# Editing a minibinder against HPr

Target, the phosphocarrier protein HPr from Bacillota: MIQFQVTVMVEGGLHARPAALLVNRAAQSQSKITLNKGDKQADGRSILGIMTLGVSQGDSLTVRVEGSDEEHVAEVIQQMFSHSL

Starting binder, 70 residues: QEIDLSEEELRIVRDVITFVREILRDNGPEEARRLLRSFRREVKHQPKSQRRLARFYVRVFEDILDAADQ

Predicted starting complex, target first:
Amino acid sequence: MIQFQVTVMVEGGLHARPAALLVNRAAQSQSKITLNKGDKQADGRSILGIMTLGVSQGDSLTVRVEGSDEEHVAEVIQQMFSHSL
Amino acid sequence: QEIDLSEEELRIVRDVITFVREILRDNGPEEARRLLRSFRREVKHQPKSQRRLARFYVRVFEDILDAADQ
């Protein structure tokens, strides 16, 4: 299990388009992905869950990745938040 | 009757308006309704403490689609 924090840089926060990018990547992985903002939690494969987190630009999220490809998936997600999110 | 909206609910309204507009522009109303039906089914899979906001999201989504059908 790998856990890390990311900062949301995308204008408008984790709205529909960036949420869909994240869900697509999660769907291709062998790992369970969980996002936390404070006491709220979302499944990384659930666009409804991600959008109801209420994530704005500049917010910090805790990401958990657990599975057979967790190291690769964690690196990809960190790169996504650095460049695309 | 007017409902007092929390900051989270106001953000959801704005996000859903944007999302539905993008889907209608890019995929059309049939795909938007398919997504709405999928989201209705997904509400029960959300954490119990977050289901009220998830239901609110779905209701706003439906209201916007119903308005667009006019």

The site centres on the target's helical residues I47, L48, M51 and T52, bordered by H15, A16, R17, K40, Q41 and S46. All structures and binding effects here are computed, not measured. Each step edits the current lead, initially the starting binder.

## Step 1: D66E

Problem: Binder D66, in helix 3, has no stable target contact. Does D66E impair binding?

Solution: No, predicted binding is left intact. Glutamate makes no lasting contact either, and the edit is not kept.

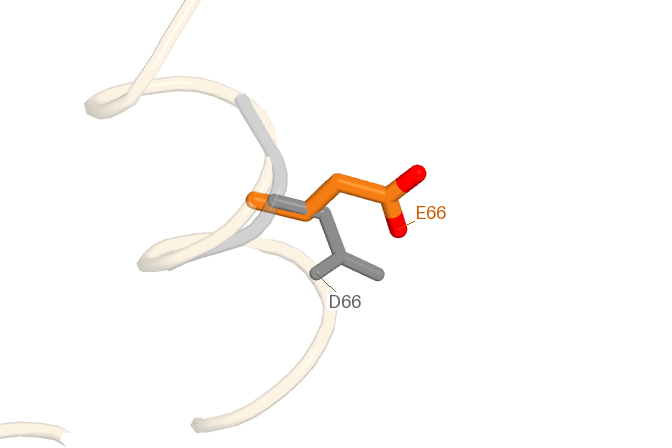
D66E, old side chain gray and new orange, with no target residue (otherwise blue) near enough to draw. In every panel, a dashed line is a polar contact in that particular model; the discussion ignores those that don't recur across predictions.

## Step 2: E22D/Q50R

Problem: Binder E22 (helix 1) grazes target R17; Q50 (helix 3) meets target K40 and hydrogen-bonds to Q41's backbone. Does E22D/Q50R bind less well than the current lead?

Solution: Yes, far less well, by prediction. No reliable pose emerges to explain why.

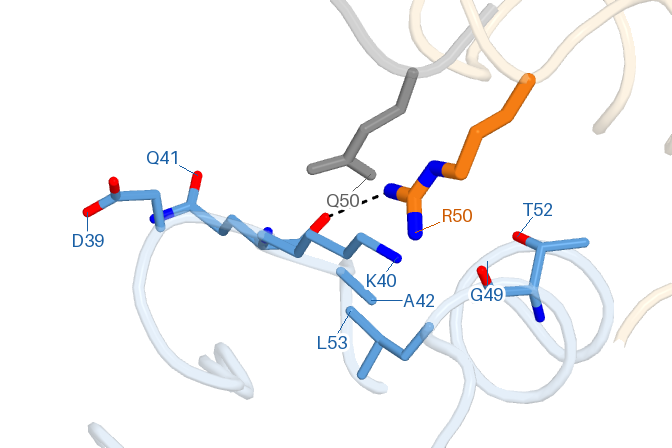
Q50R beside target K40, Q41 and T52.

## Step 3: E8D/F19Q/E22S/E42A

Problem: Binder E8 pairs with target K40, F19 covers A16, I47 and M51, E22 brushes R17, and E42 engages S46 and L48. Is E8D/F19Q/E22S/E42A an improvement or a regression?

Solution: A predicted regression, with an uncertain pose. Lost hydrophobic packing may contribute, but no edit is isolated.

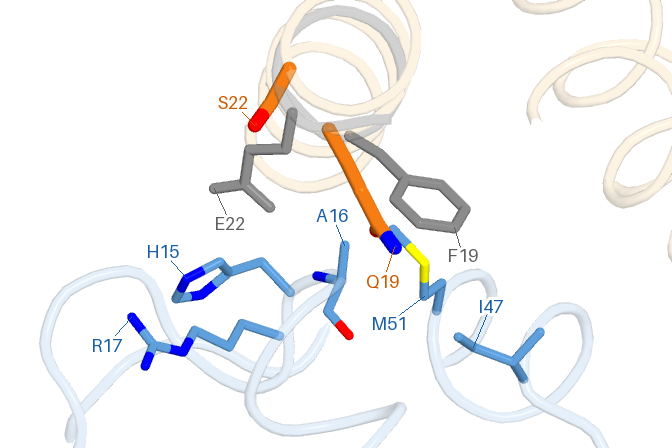
F19Q/E22S overlaid on the earlier pose, near target A16, R17 and I47.

## Step 4: E42R

Problem: Binder E42, in helix 2, hydrogen-bonds to target S46 and rests against L48. Does E42R make the binder stick better?

Solution: No, predicted binding is much worse. The pose is unresolved; a long cation may suit this spot poorly.

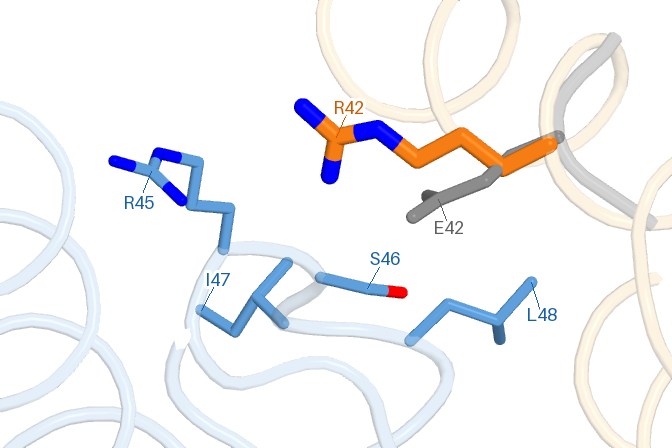
E42R overlaid on the earlier pose, near target R45, S46 and L48.

## Step 5: D15F

Problem: Binder D15, in helix 1, skims target H15 and M51. If we introduce D15F, does binding go down?

Solution: Yes, it is predicted to drop. The ring may be too bulky, though no dependable pose confirms this.

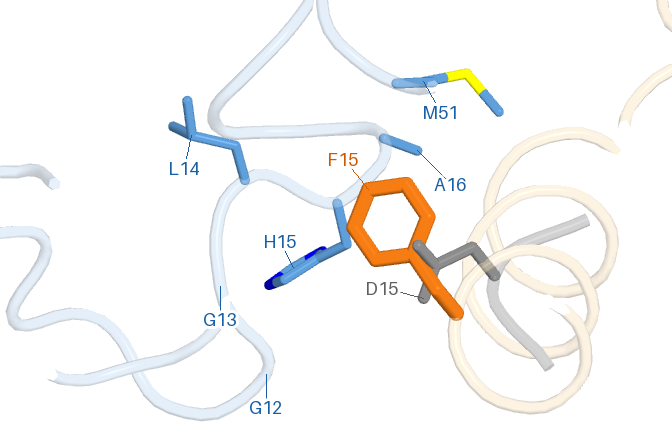
D15F beside target H15, A16 and M51.

## Step 6: F19Y/E22D/L35F/L53K

Problem: Binder F19 covers target A16, I47 and M51; E22 grazes R17, binder L53 brushes K40 and T52, and L35 lacks steady contact. Does F19Y/E22D/L35F/L53K impair binding?

Solution: Yes, modelled binding is badly impaired. Without a trustworthy pose, the cause stays open.

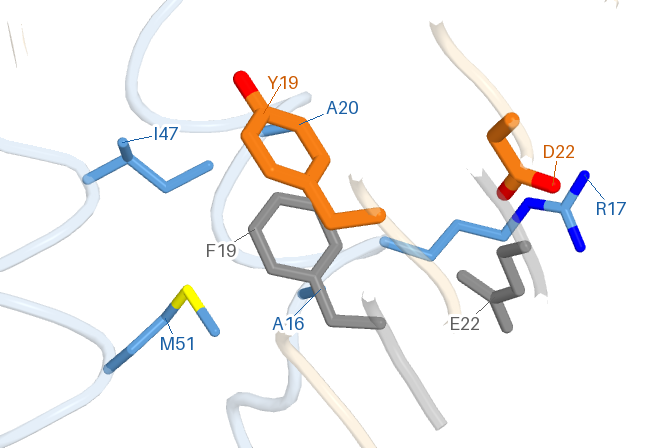
F19Y/E22D beside target A16, R17 and I47.

## Step 7: T18I/E22D

Problem: In binder helix 1, T18 has no steady partner and E22 just reaches target R17. Does T18I/E22D bind less well than the current lead?

Solution: No, about as well, by prediction. Binder I18 stays unengaged, while D22 forms a salt bridge with target R17 without evident benefit. Neither edit is kept.

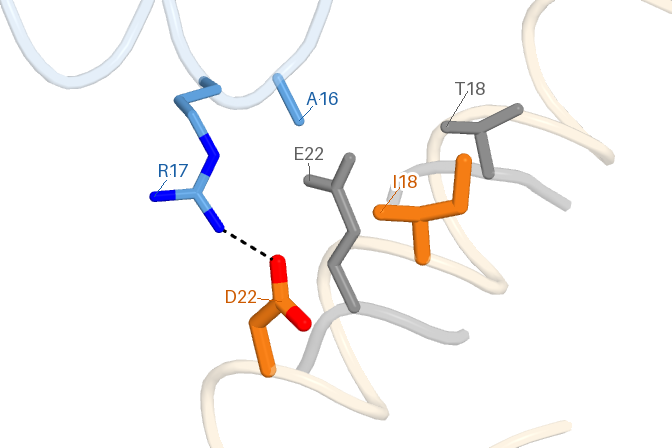
T18I/E22D beside target A16 and R17.

## Step 8: F19Y/E22D/E31A/Y57I

Problem: Binder F19 covers target A16, I47 and M51, E22 grazes R17, E31 is unengaged, and Y57 (helix 3) lies against L48, M51 and T52. Is F19Y/E22D/E31A/Y57I an improvement or a regression?

Solution: A large predicted improvement, and it becomes the current lead. Binder Y19 retains target A16 and I47, I57 retains L48, and D22 and A31 hold no steady contact. Elsewhere, binder E8 gains a salt bridge to target K37, and I12 reaches T52 and G54. A smaller residue 57 may let the helices settle differently, but the credit cannot be divided.

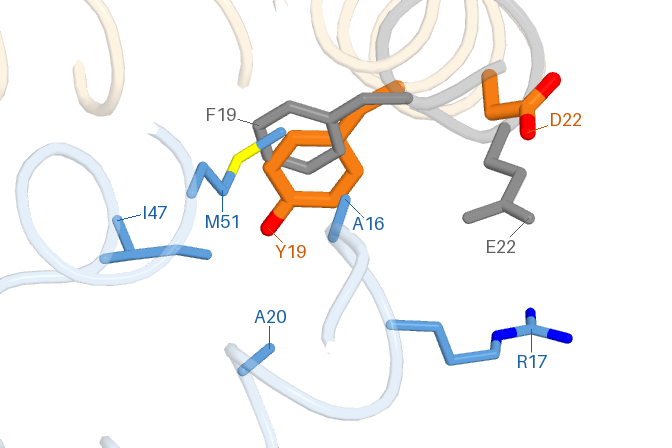
F19Y/E22D beside target A16, R17, I47 and M51.

## Step 9: E8D/E42D/V43L/L53Y

Problem: Binder E8 pairs with target K37 and K40, E42 engages S46 and L48, V43 skims L48, and binder L53 meets T52. Does E8D/E42D/V43L/L53Y make the binder stick better?

Solution: No, computed binding is far worse. Binder D42 and Y53 keep those partners and L43 settles against target L48, but D8 loses both salt bridges and I12 leaves T52. Aspartate's shorter reach at position 8 may contribute.

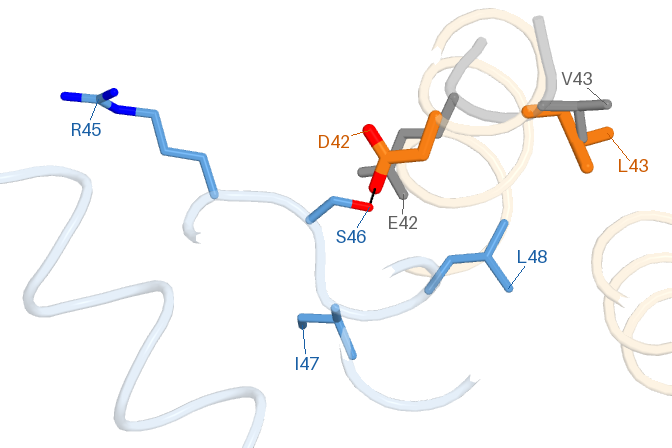
E42D/V43L beside target S46 and L48.

## Step 10: I3H/E42D

Problem: Binder loop residue I3 is unengaged; E42 hydrogen-bonds to target S46 and presses against S46 and L48. If we introduce I3H/E42D, does binding go down?

Solution: No, predicted binding goes up, and both edits carry forward. Binder H3 has no steady contact, and D42 keeps only the hydrogen bond. A shorter acid may hold that bond with less loss of flexibility, though H3 could also matter.

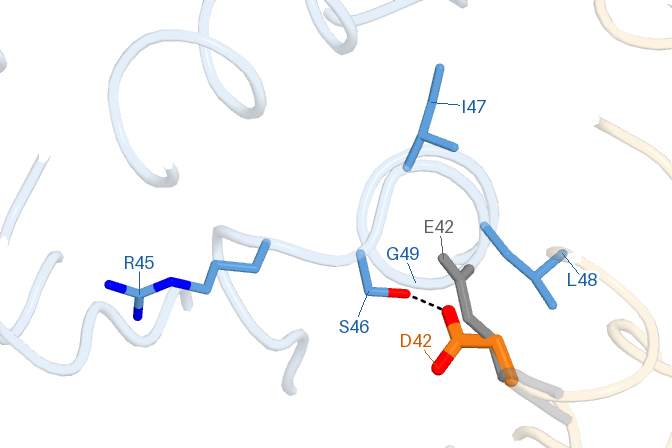
E42D beside target S46, I47 and L48.

## Step 11: Y19F

Problem: Binder Y19, in helix 1, rests on target A16 and I47. Does Y19F impair binding?

Solution: No, it improves predicted binding and joins the current lead. F19 keeps target A16; binder Q50 gains a hydrogen bond to T52 and I57 reaches M51, while the E8 and I12 contacts gained in step 8 disappear. This nonpolar patch probably prefers a ring without a hydroxyl to bury.

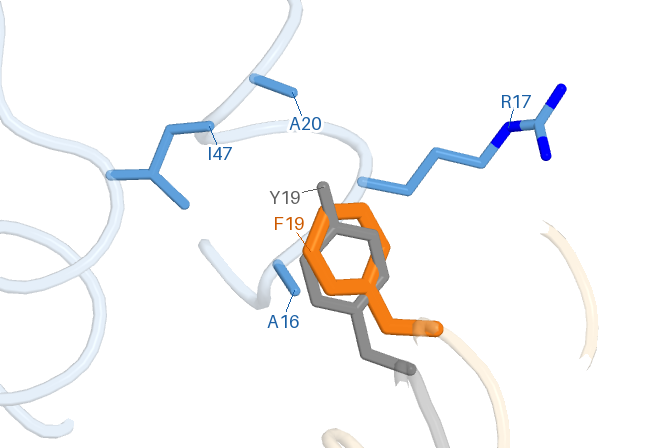
Y19F beside target A16, A20 and I47.

## Step 12: F39R/D42E/Q46F/I57V

Problem: Binder F39 (helix 2) covers target I47, L48 and M51, D42 and loop residue Q46 hydrogen-bond to S46, and I57 meets L48 and M51. Does F39R/D42E/Q46F/I57V bind less well than the current lead?

Solution: Yes, far less well in the model. Binder R39 and V57 retain only target L48, E42 keeps its hydrogen bond, and F46 trades its own for packing against L48 and G49. Binder D15, D22 and Q50 also lose contacts. Placing charge on the hydrophobic patch is one plausible cost.

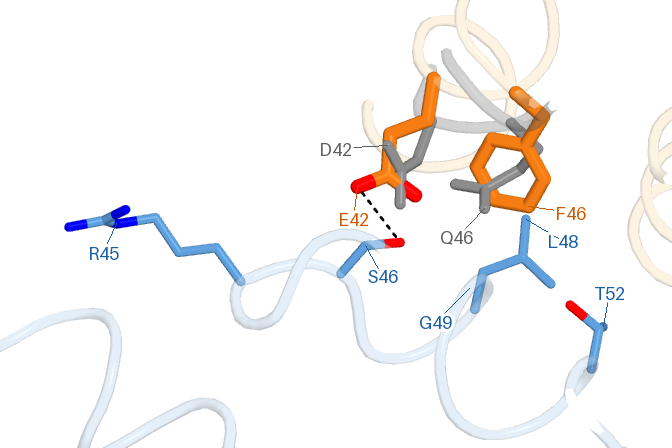
D42E/Q46F beside target S46, L48 and G49.

## Step 13: L10K/Q50R

Problem: Binder L10 (helix 1) is unengaged; Q50 leans on target K40 and hydrogen-bonds to T52 and Q41's backbone. Is L10K/Q50R an improvement or a regression?

Solution: A predicted regression. Binder K10 finds no partner, and R50 keeps both bonds but shifts its packing from target K40 to T52. Binder Q46 gains target L48, yet D15 loses packing against A16 and I57 against M51, perhaps the greater cost.

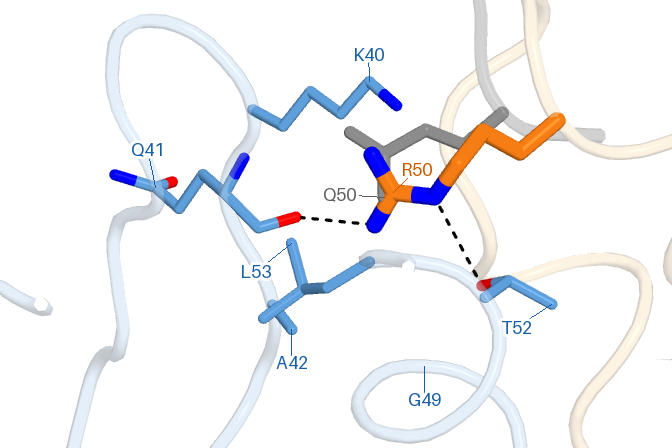
Q50R beside target K40, Q41 and T52.

## Step 14: D15T/F19N/Q46M/Q50K

Problem: Binder D15 meets target H15 and hydrogen-bonds to A16's backbone, F19 touches A16, Q46 bonds to S46, and Q50 engages K40, Q41 and T52. Does D15T/F19N/Q46M/Q50K make the binder stick better?

Solution: No, predicted binding worsens. Binder T15 disengages, N19 moves to target H15 and M51, M46 meets L48, and K50 keeps only Q41. Lost hydrogen bonds, along with binder D22's broken salt bridge to R17, may explain the decline.

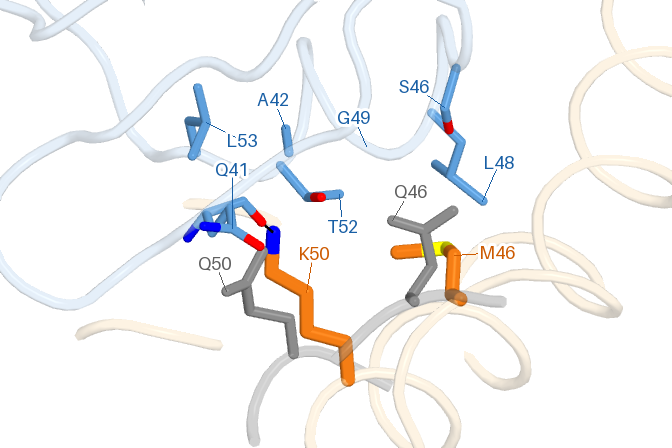
Q46M/Q50K beside target Q41, S46, L48 and T52.

## Step 15: F19Y/Q50R

Problem: Binder F19 touches target A16, while Q50 spans K40, Q41 and T52. If we introduce F19Y/Q50R, does binding go down?

Solution: Yes, predicted binding drops sharply. Binder Y19 adds target I47, but R50 leaves K40 and I57 leaves M51. Step 11 suggests that the hydroxyl carries part of the penalty.

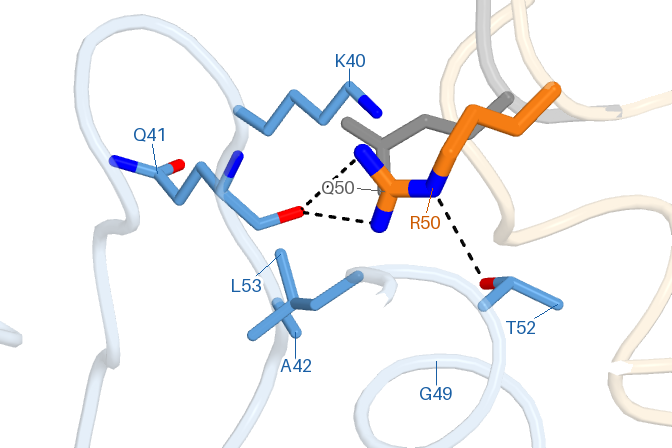
Q50R beside target K40, Q41 and T52.

## Step 16: Q50R

Problem: Binder Q50 lies against target K40 and bonds to Q41 and T52. Does Q50R alone impair binding?

Solution: Yes, predicted binding is impaired. R50 keeps both bonds and adds one to target T52's backbone, but abandons K40; target M51 gains binder I12 and loses I57. The larger cation may disturb packing or be repelled by K40, outweighing the extra bond.

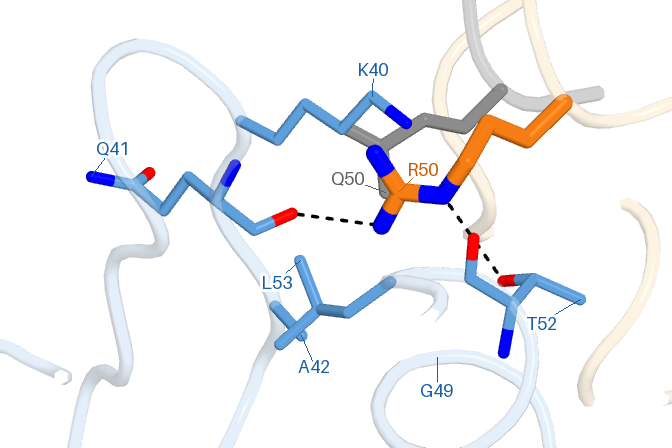
Q50R beside target K40, Q41, G49 and T52.

## What HPr wants from a binder

The best design comes from step 11: QEHDLSEEELRIVRDVITFVRDILRDNGPEAARRLLRSFRRDVKHQPKSQRRLARFIVRVFEDILDAADQ

It carries I3H/E22D/E31A/E42D/Y57I and is predicted to bind far better than the start, with a confidently modelled interface.

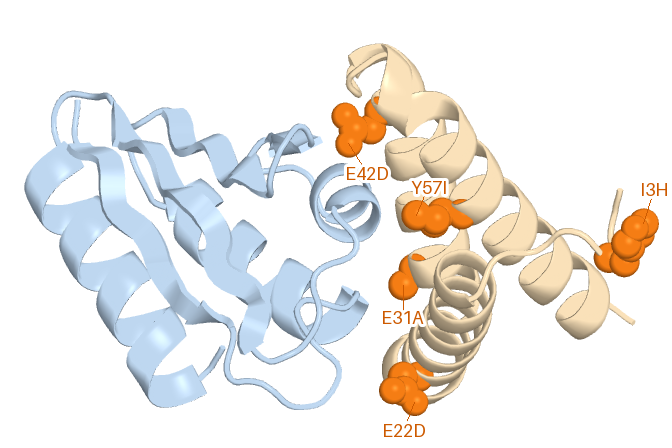
The final complex, target pale blue and binder pale orange, with side chains that differ from the start as orange spheres.

The predictions favor a nonpolar centre: binder F39 and I57 over target L48 and M51, with F39 also on I47, A54 on L48, F19 on A16, and binder L53 on T52. Around it they favor short acids and neutral amides: binder D15 at target A16's backbone, D22 at R17, D42 and Q46 at S46, and Q50 between Q41 and T52.

Single edits argue against phenylalanine at binder position 15, tyrosine at 19, and arginine at 42 or 50. Support for D42 and I57, and caution about charge at 39, rest on combined edits. An added salt bridge or hydrogen bond does not by itself ensure better predicted binding.